# Working through nanobody mutations against the UPF0102 protein DealDRAFT_1984

The chemical problem at this site is covering exposed aromatic and aliphatic side chains without stranding the polar groups among them. The target, the UPF0102 protein DealDRAFT_1984 from Bacillota, presents a helix carrying both kinds, with a loop and a strand alongside. Structures and binding effects here were all predicted from computer models, and none was measured.

Target sequence: MKTLGQKGEELAVDHLRRAGYLILARNWRCERGEIDIVAKAGNILVFVEVKTRRSSRLGTPQEAVDFRKQEKLRHLAYRFINATGITAAEYRFDVAAVNAKNNTVTIIKNAF

Starting nanobody: EVQLVESGGGLVQPGGSLRLSCAASGVTSSNNLMGWFRQAPGKGREFVATHLNYGGSGRTNYADSVKGRFTISRDNAGNSVYLQMNSLRAEDTAVYYCLFFRLPSSTGESSRQYWGQGTQVTVSS

Modelled complex:
Amino acid sequence: MKTLGQKGEELAVDHLRRAGYLILARNWRCERGEIDIVAKAGNILVFVEVKTRRSSRLGTPQEAVDFRKQEKLRHLAYRFINATGITAAEYRFDVAAVNAKNNTVTIIKNAF
Amino acid sequence: EVQLVESGGGLVQPGGSLRLSCAASGVTSSNNLMGWFRQAPGKGREFVATHLNYGGSGRTNYADSVKGRFTISRDNAGNSVYLQMNSLRAEDTAVYYCLFFRLPSSTGESSRQYWGQGTQVTVSS
């Protein structure tokens, strides 16, 4: 049985793989929280927050990540790099906006 | 524009010790990661140790091959990183590179990753 979040994450992972990304980790966790997806696009290490919605009213789902979550994700990204030793030439934070009603995924690059 | 100056490499016998130093200048962010990677001839660059400064606290990590023998540390200002290497073995022979790294900030600054020029460590009898 899959939750809405689990379905949304699977859709996001599938989308990233089709786009040529290498998935390095899913639901990477430490005592400070969790990163939904860590992926590599060439020499870019990408930290992806998945936002899943069941409906879209008059347009695109809300993709914003508030400042507290942004800072938490930055801290978690540092923790990931420190714990794994994985490095890249560039680093990026993306949002995967998933519409669960029609199973579509939009990647918002450099979301923050 | 961070600049890294490495020192402390040299020739040492098995079982010996060396201390590597890396001084970073031009650092403007208190949240950053510094560390050491190494590259032996004909090999890729491999992780050795890292020290993360974030929110006023430090956290370290080590490659399994060096745990218990190597210790990473920073000075009080956090702009220099050190690697104390004890019980050195022939397989520790490599060029050791200092890393300085920060992630993009909320004010729009992109990520910055800097490598030093490297310092040679040779463990040989």

Numbering runs sequentially along each chain, without an antibody scheme. Initially, the binder's CDR1 and CDR2 lay against the target helix around Tyr78 and Asn82, CDR3 reached across to the strand residues Tyr91 and Phe93, and framework side chains met the loop between. Every mutation was in the binder, and each mutant was built on and compared with the best design so far, which I call the template.

## L33D, L52S and L99I

Together, L33D, L52S and L99I were a large predicted loss for binding, leaving no reliable pose. Leu33 in CDR1 had packed against the target's Ile81 and Asn82, and Leu52 in CDR2 against Tyr78, Arg79 and Asn82. Leu99 in CDR3 only grazed the target's Thr87. Putting a carboxylate and a small hydroxyl in place of leucines plausibly spoiled the hydrophobic cover over the helix.

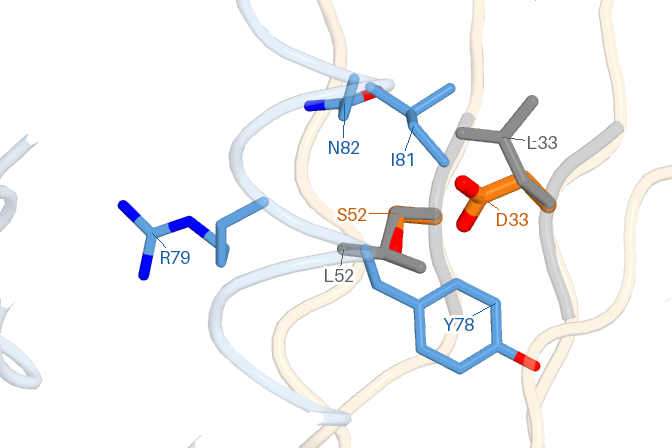
L33D and L52S overlaid on the template's pose near target Tyr78, Arg79, Ile81 and Asn82, with old side chains gray, new ones orange and target residues blue. Here and below, any dashes link polar atoms that lie close in one sampled model; a bond that most other predictions lack is treated as absent in the text.

## T50S and R102H

The sequence containing T50S and R102H was predicted to bind more tightly and became the template. Ser50 in CDR2 kept threonine's hydrogen bonds to the target's Asn82, including its backbone. His102 in CDR3, like the arginine, only brushed Tyr78. Elsewhere, the binder's Leu103 traded contact with Ala77 for Arg74, and its Tyr54 lost a hydrogen bond to the Glu71 backbone. These contacts don't explain the gain, though shedding positive charge near an arginine-bearing helix may have helped.

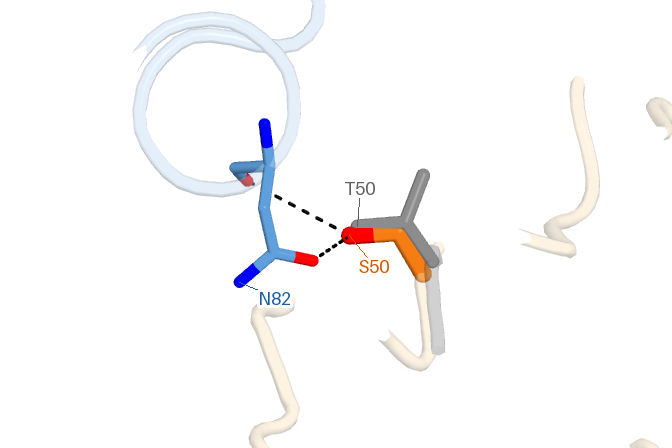
T50S beside target Asn82.

## L52I, S111T and R112Q

The way I see it, L52I, S111T and R112Q were a major predicted loss, with no dependable docking. In CDR3, Ser111 had packed on the target's Tyr91 and hydrogen-bonded to its backbone, while Arg112 had no steady partner. Isoleucine kept position 52 hydrophobic, but it branches closer to the backbone and might fit poorly against the helix. Any of the three could have been responsible.

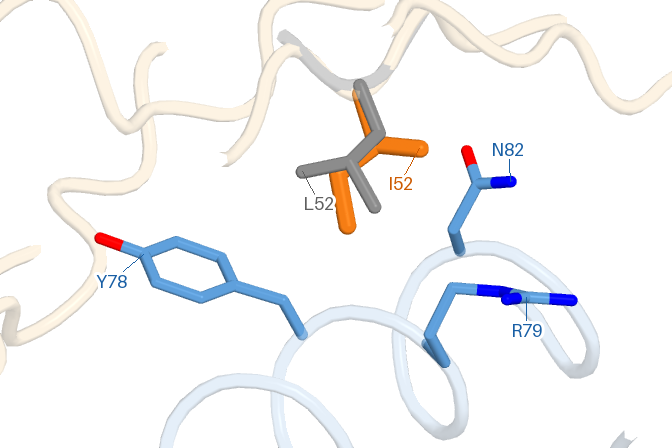
L52I overlaid on the template's pose by target Tyr78, Arg79 and Asn82.

## S50D, Y54I and L103T

Predicted binding with S50D, Y54I and L103T worsened sharply, and no credible complex emerged. Tyr54 in CDR2 had rested on the target's His75 and Tyr78. Leu103 in CDR3 had nestled among Arg74, Tyr78, Tyr91 and Phe93, its backbone hydrogen-bonded to Tyr78. Both replacements offered less surface, and aspartate at 50 could not donate a hydrogen bond as serine's hydroxyl could.

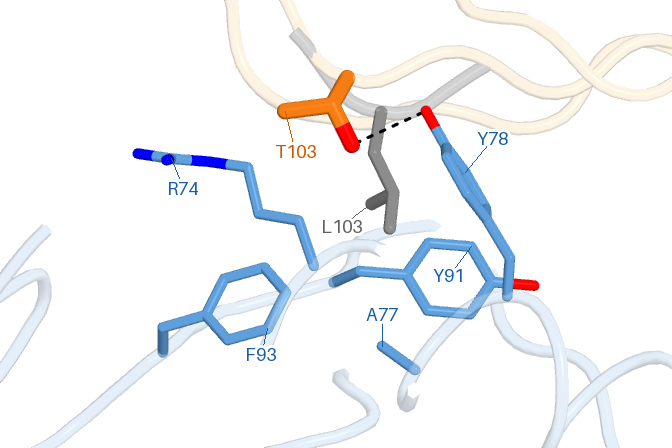
L103T among target Arg74, Ala77, Tyr78, Tyr91 and Phe93.

## Y54S, H102N and P104F

The Y54S, H102N and P104F variant was predicted to engage the target far less strongly than the template, without a settled pose. Serine removed the ring that had covered the target's His75 and Tyr78. Pro104 had made a backbone hydrogen bond to Arg74, and phenylalanine may have loosened that part of CDR3 while adding bulk. His102 had little contact to lose.

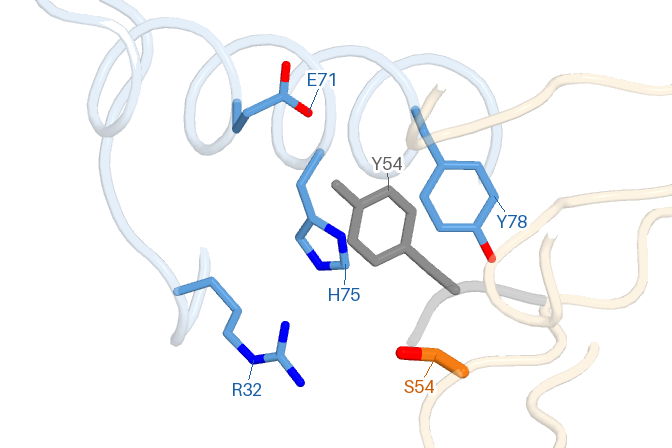
Y54S near target Arg32, Glu71, His75 and Tyr78.

## S50Y and L103D

S50Y with L103D was a severe loss for computed binding, and the binder found no convincing placement. Tyrosine was probably too large for the spot where Ser50 met the target's Asn82. Aspartate would have put a charge into Leu103's largely aromatic surroundings, where losing its water is costly.

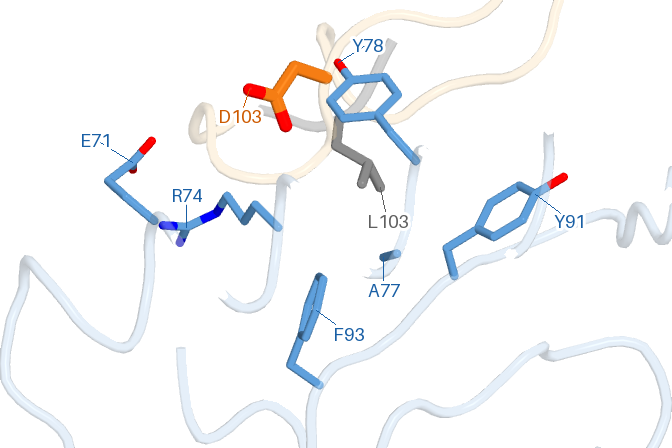
L103D overlaid on the template's pose amid target Glu71, Arg74, Ala77, Tyr78, Tyr91 and Phe93.

## S106Q and S111Y

The sequence containing S106Q and S111Y bound more loosely in the model. Position 106 in CDR3 only skimmed the target's Arg74 before and after. Tyr111 still packed against the target's Tyr91 but lacked serine's hydrogen bond to its backbone. The extra ring found no new partner, although the cause of the drop remained uncertain.

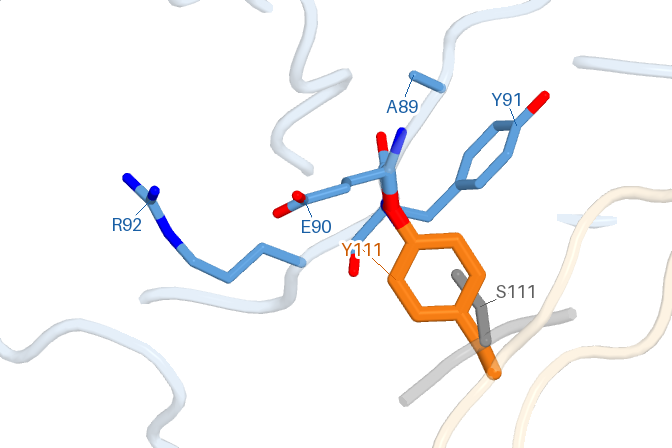
S111Y alongside target Ala89, Glu90, Tyr91 and Arg92.

## N31T

As I read the prediction, N31T was a large loss for binding. Thr31 in CDR1 packed against the target's Tyr78 and made a backbone hydrogen bond to it, just as asparagine had, so the contacts offer no explanation. Perhaps a beta-branched residue suited the loop's conformation less well.

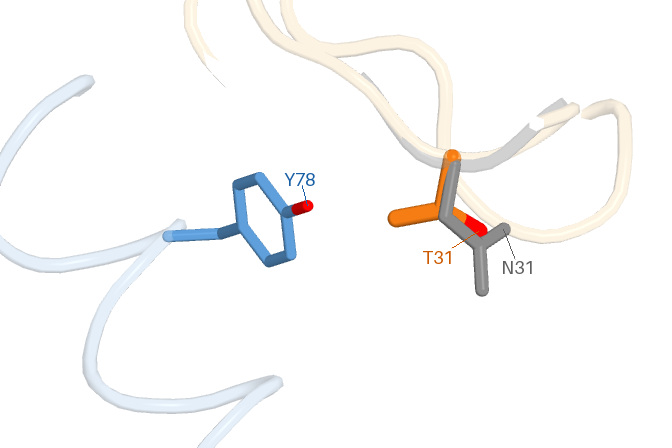
N31T next to target Tyr78.

## N32T

Modelled binding with N32T worsened greatly. This CDR1 position had only marginal contact with the target's Tyr78 either way, and the binder's Leu33 even gained packing on that ring. Again the contacts don't account for the result. Asn32 may help shape the loop.

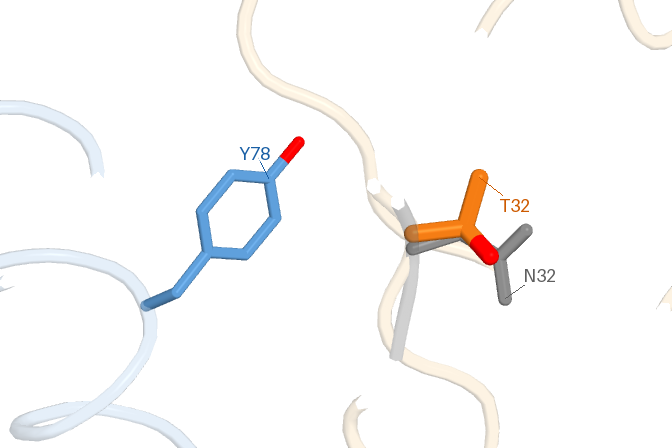
N32T near target Tyr78.

## F101G and L103A

The F101G and L103A variant was expected to engage the target much more weakly than the template and had no trustworthy pose. Phe101 in CDR3 had bridged the target's Tyr78, Ile81 and Tyr91, beside Leu103. Trimming both probably emptied the hydrophobic center of the interface, and glycine would also have made the loop floppier.

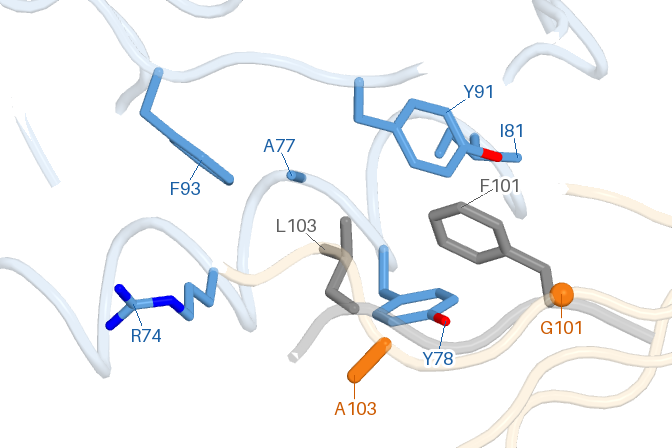
F101G and L103A facing target Arg74, Ala77, Tyr78, Ile81, Tyr91 and Phe93.

## N32S, R59V and L103F

N32S, R59V and L103F amounted to a heavy predicted loss for binding, and the pose shifted. Ser32 stayed peripheral. Arg59 in CDR2 had formed a salt bridge with the target's Glu31 and packed on Arg79 despite their like charges. Val59 gave up both and made a backbone hydrogen bond to Asn82.

Phe103 kept the aromatic neighbors but exchanged the target's Arg74 for Ala77. The binder's Asn31 also lost its packing on Tyr78, and Pro104 its hydrogen bond to Arg74. I suspect the missing salt bridge, the bulkier ring or both.

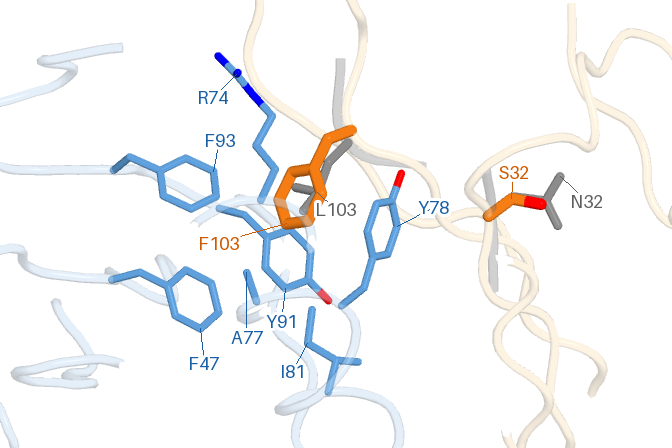
L103F and N32S with target Phe47, Arg74, Ala77, Tyr78, Ile81, Tyr91 and Phe93.

## S105P, S111Q and R112K

The sequence containing S105P, S111Q and R112K bound more tightly in the prediction and became the template. Within CDR3, the backbone hydrogen bonds from positions 104 and 105 to the target's Arg74 disappeared. Gln111 gave up serine's packing and hydrogen bond at Tyr91, while Lys112 newly packed on that ring.

Those hydrogen bonds were evidently dispensable in this combination. Proline may have stiffened the loop usefully, or lysine's aliphatic stem may have covered Tyr91 better, but neither was tested alone.

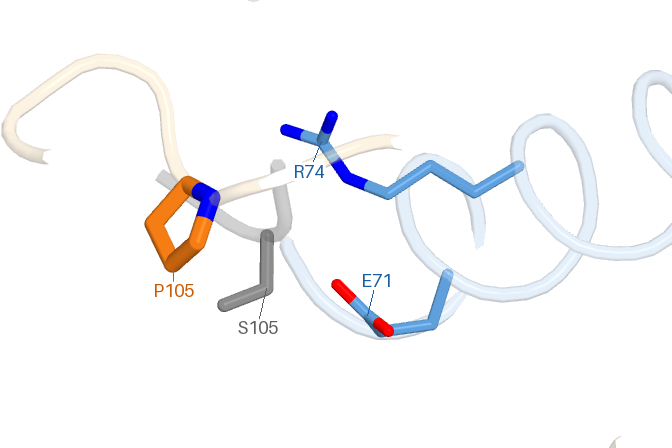
S105P near target Glu71 and Arg74.

## Y54V and F101L

To my eye, Y54V and F101L were a steep predicted loss, leaving the pose unresolved. Both swapped a ring that touched the target's Tyr78 for a smaller aliphatic group. Hydrophobicity alone apparently wasn't enough at one or both positions, perhaps because flat rings cover this surface better.

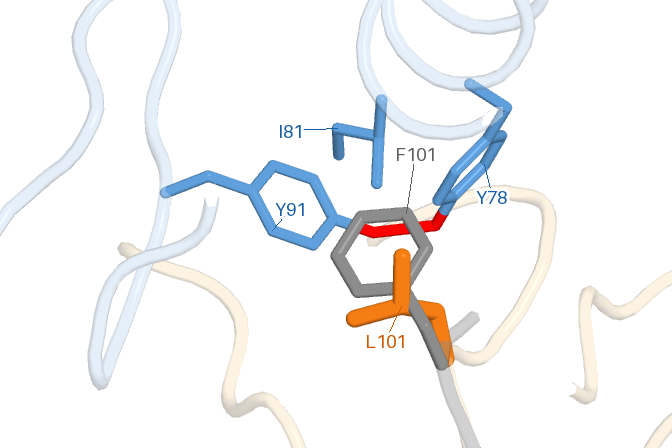
F101L facing target Tyr78, Ile81 and Tyr91.

## Q113W

Computed binding with Q113W worsened drastically, with no reliable complex. Gln113 in CDR3 had hydrogen-bonded to the target's Ala88 backbone and to Tyr91, and had also packed on Tyr91. A bulky indole probably could not reproduce the slim amide's fit and bonding. As a lone mutation, this showed directly that the position mattered.

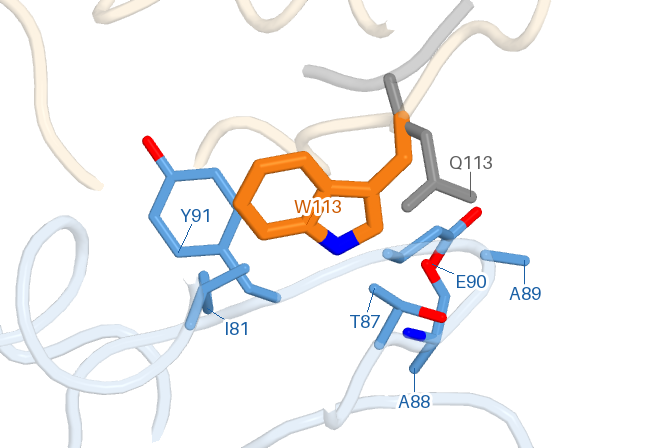
Q113W near target Ile81, Thr87, Ala88, Ala89, Glu90 and Tyr91.

## E109S

The E109S variant was predicted to engage the target more strongly than the template and replaced it. Neither glutamate nor serine at this CDR3 position made a lasting target contact, so any benefit was presumably indirect. Removing the charge might have altered the loop's conformation or longer-range electrostatics.

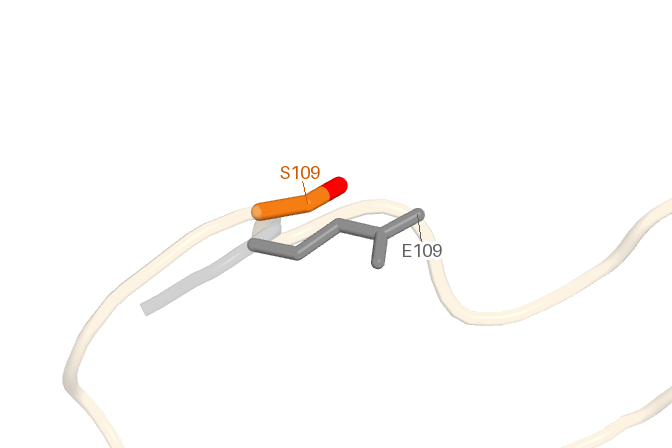
E109S, with no target residue close enough to be drawn.

## S50T, H102Q and Q113P

S50T, H102Q and Q113P were a large loss for modelled binding. Thr50 kept the hydrogen bonds to the target's Asn82, and Gln102 gained a backbone hydrogen bond to Tyr91. Pro113 packed on Ala88 and Ala89 but lost glutamine's hydrogen bonds, and both it and the binder's Lys112 were left without packing on Tyr91. Given Q113W, I suspect proline most, though S50T also undid part of an earlier gainful pair.

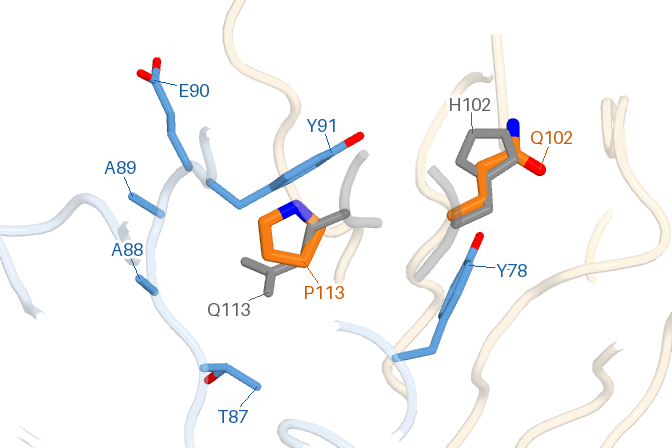
Q113P and H102Q with target Tyr78, Thr87, Ala88, Ala89, Glu90 and Tyr91.

## L33W and Q113F

The sequence containing L33W and Q113F was predicted to bind far more loosely and yielded no convincing pose. Tryptophan may have crowded the space Leu33 filled against the target's Ile81 and Asn82. Phenylalanine had no polar side-chain atoms to replace Gln113's bonds to Ala88 and Tyr91.

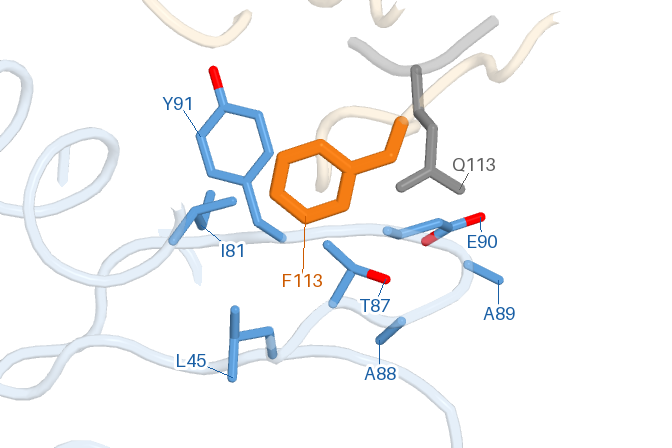
Q113F near target Leu45, Ile81, Thr87, Ala88, Ala89, Glu90 and Tyr91.

## Y54I, L99I and F101R

By my reading, Y54I, L99I and F101R were a major predicted loss, without a dependable pose. Isoleucine removed the ring at 54, and arginine brought a charge to Phe101's spot among the target's Tyr78, Ile81 and Tyr91. Either seemed a likelier cause than changing Leu99, at the fringe by Thr87.

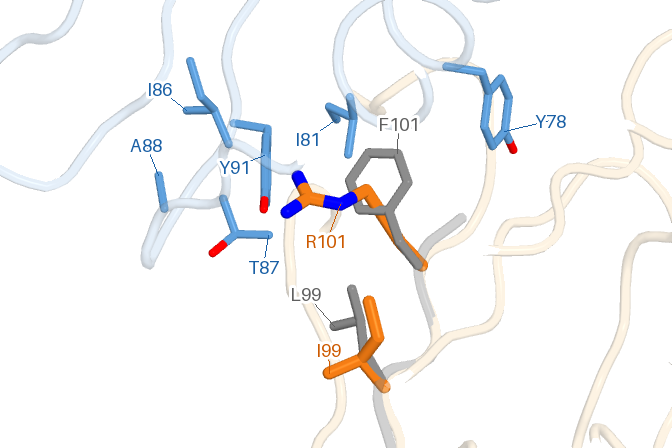
F101R and L99I overlaid on the template's pose by target Tyr78, Ile81, Ile86, Thr87, Ala88 and Tyr91.

## The resulting design and what the target wants

The best design was the E109S mutant, which also carried T50S, R102H, S105P, S111Q and R112K. Its predicted binding was far better than the starting nanobody's, with a confidently modelled interface.

Final sequence: EVQLVESGGGLVQPGGSLRLSCAASGVTSSNNLMGWFRQAPGKGREFVASHLNYGGSGRTNYADSVKGRFTISRDNAGNSVYLQMNSLRAEDTAVYYCLFFHLPPSTGSSQKQYWGQGTQVTVSS

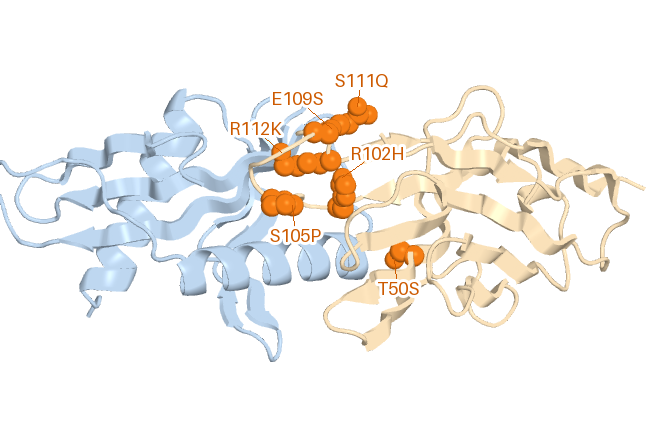
The whole final complex, with the target pale blue, the binder pale orange and side chains that differ from the start as orange spheres.

The predictions favored a shaped hydrophobic cover over the target's Tyr78, Ile81, Tyr91 and Phe93, supplied by binder rings at 54 and 101 and leucines at 33, 52 and 103. Mutants that shrank, enlarged or charged these residues all fared badly, although each carried several mutations, leaving individual roles inferred.

Around that cover, the models favored a small hydroxyl at binder position 50 for the target's Asn82, Arg59 for Glu31, and Gln113 for Ala88 and Tyr91. The binder's framework Phe37, Phe47 and Asn61 also made contacts but were never varied. The clearest things to avoid were threonine in place of Asn31 or Asn32 and tryptophan in place of Gln113. Predicted gains came with a conservative swap at 50 and changes to the lightly engaged parts of CDR3, with the hydrophobic center left intact.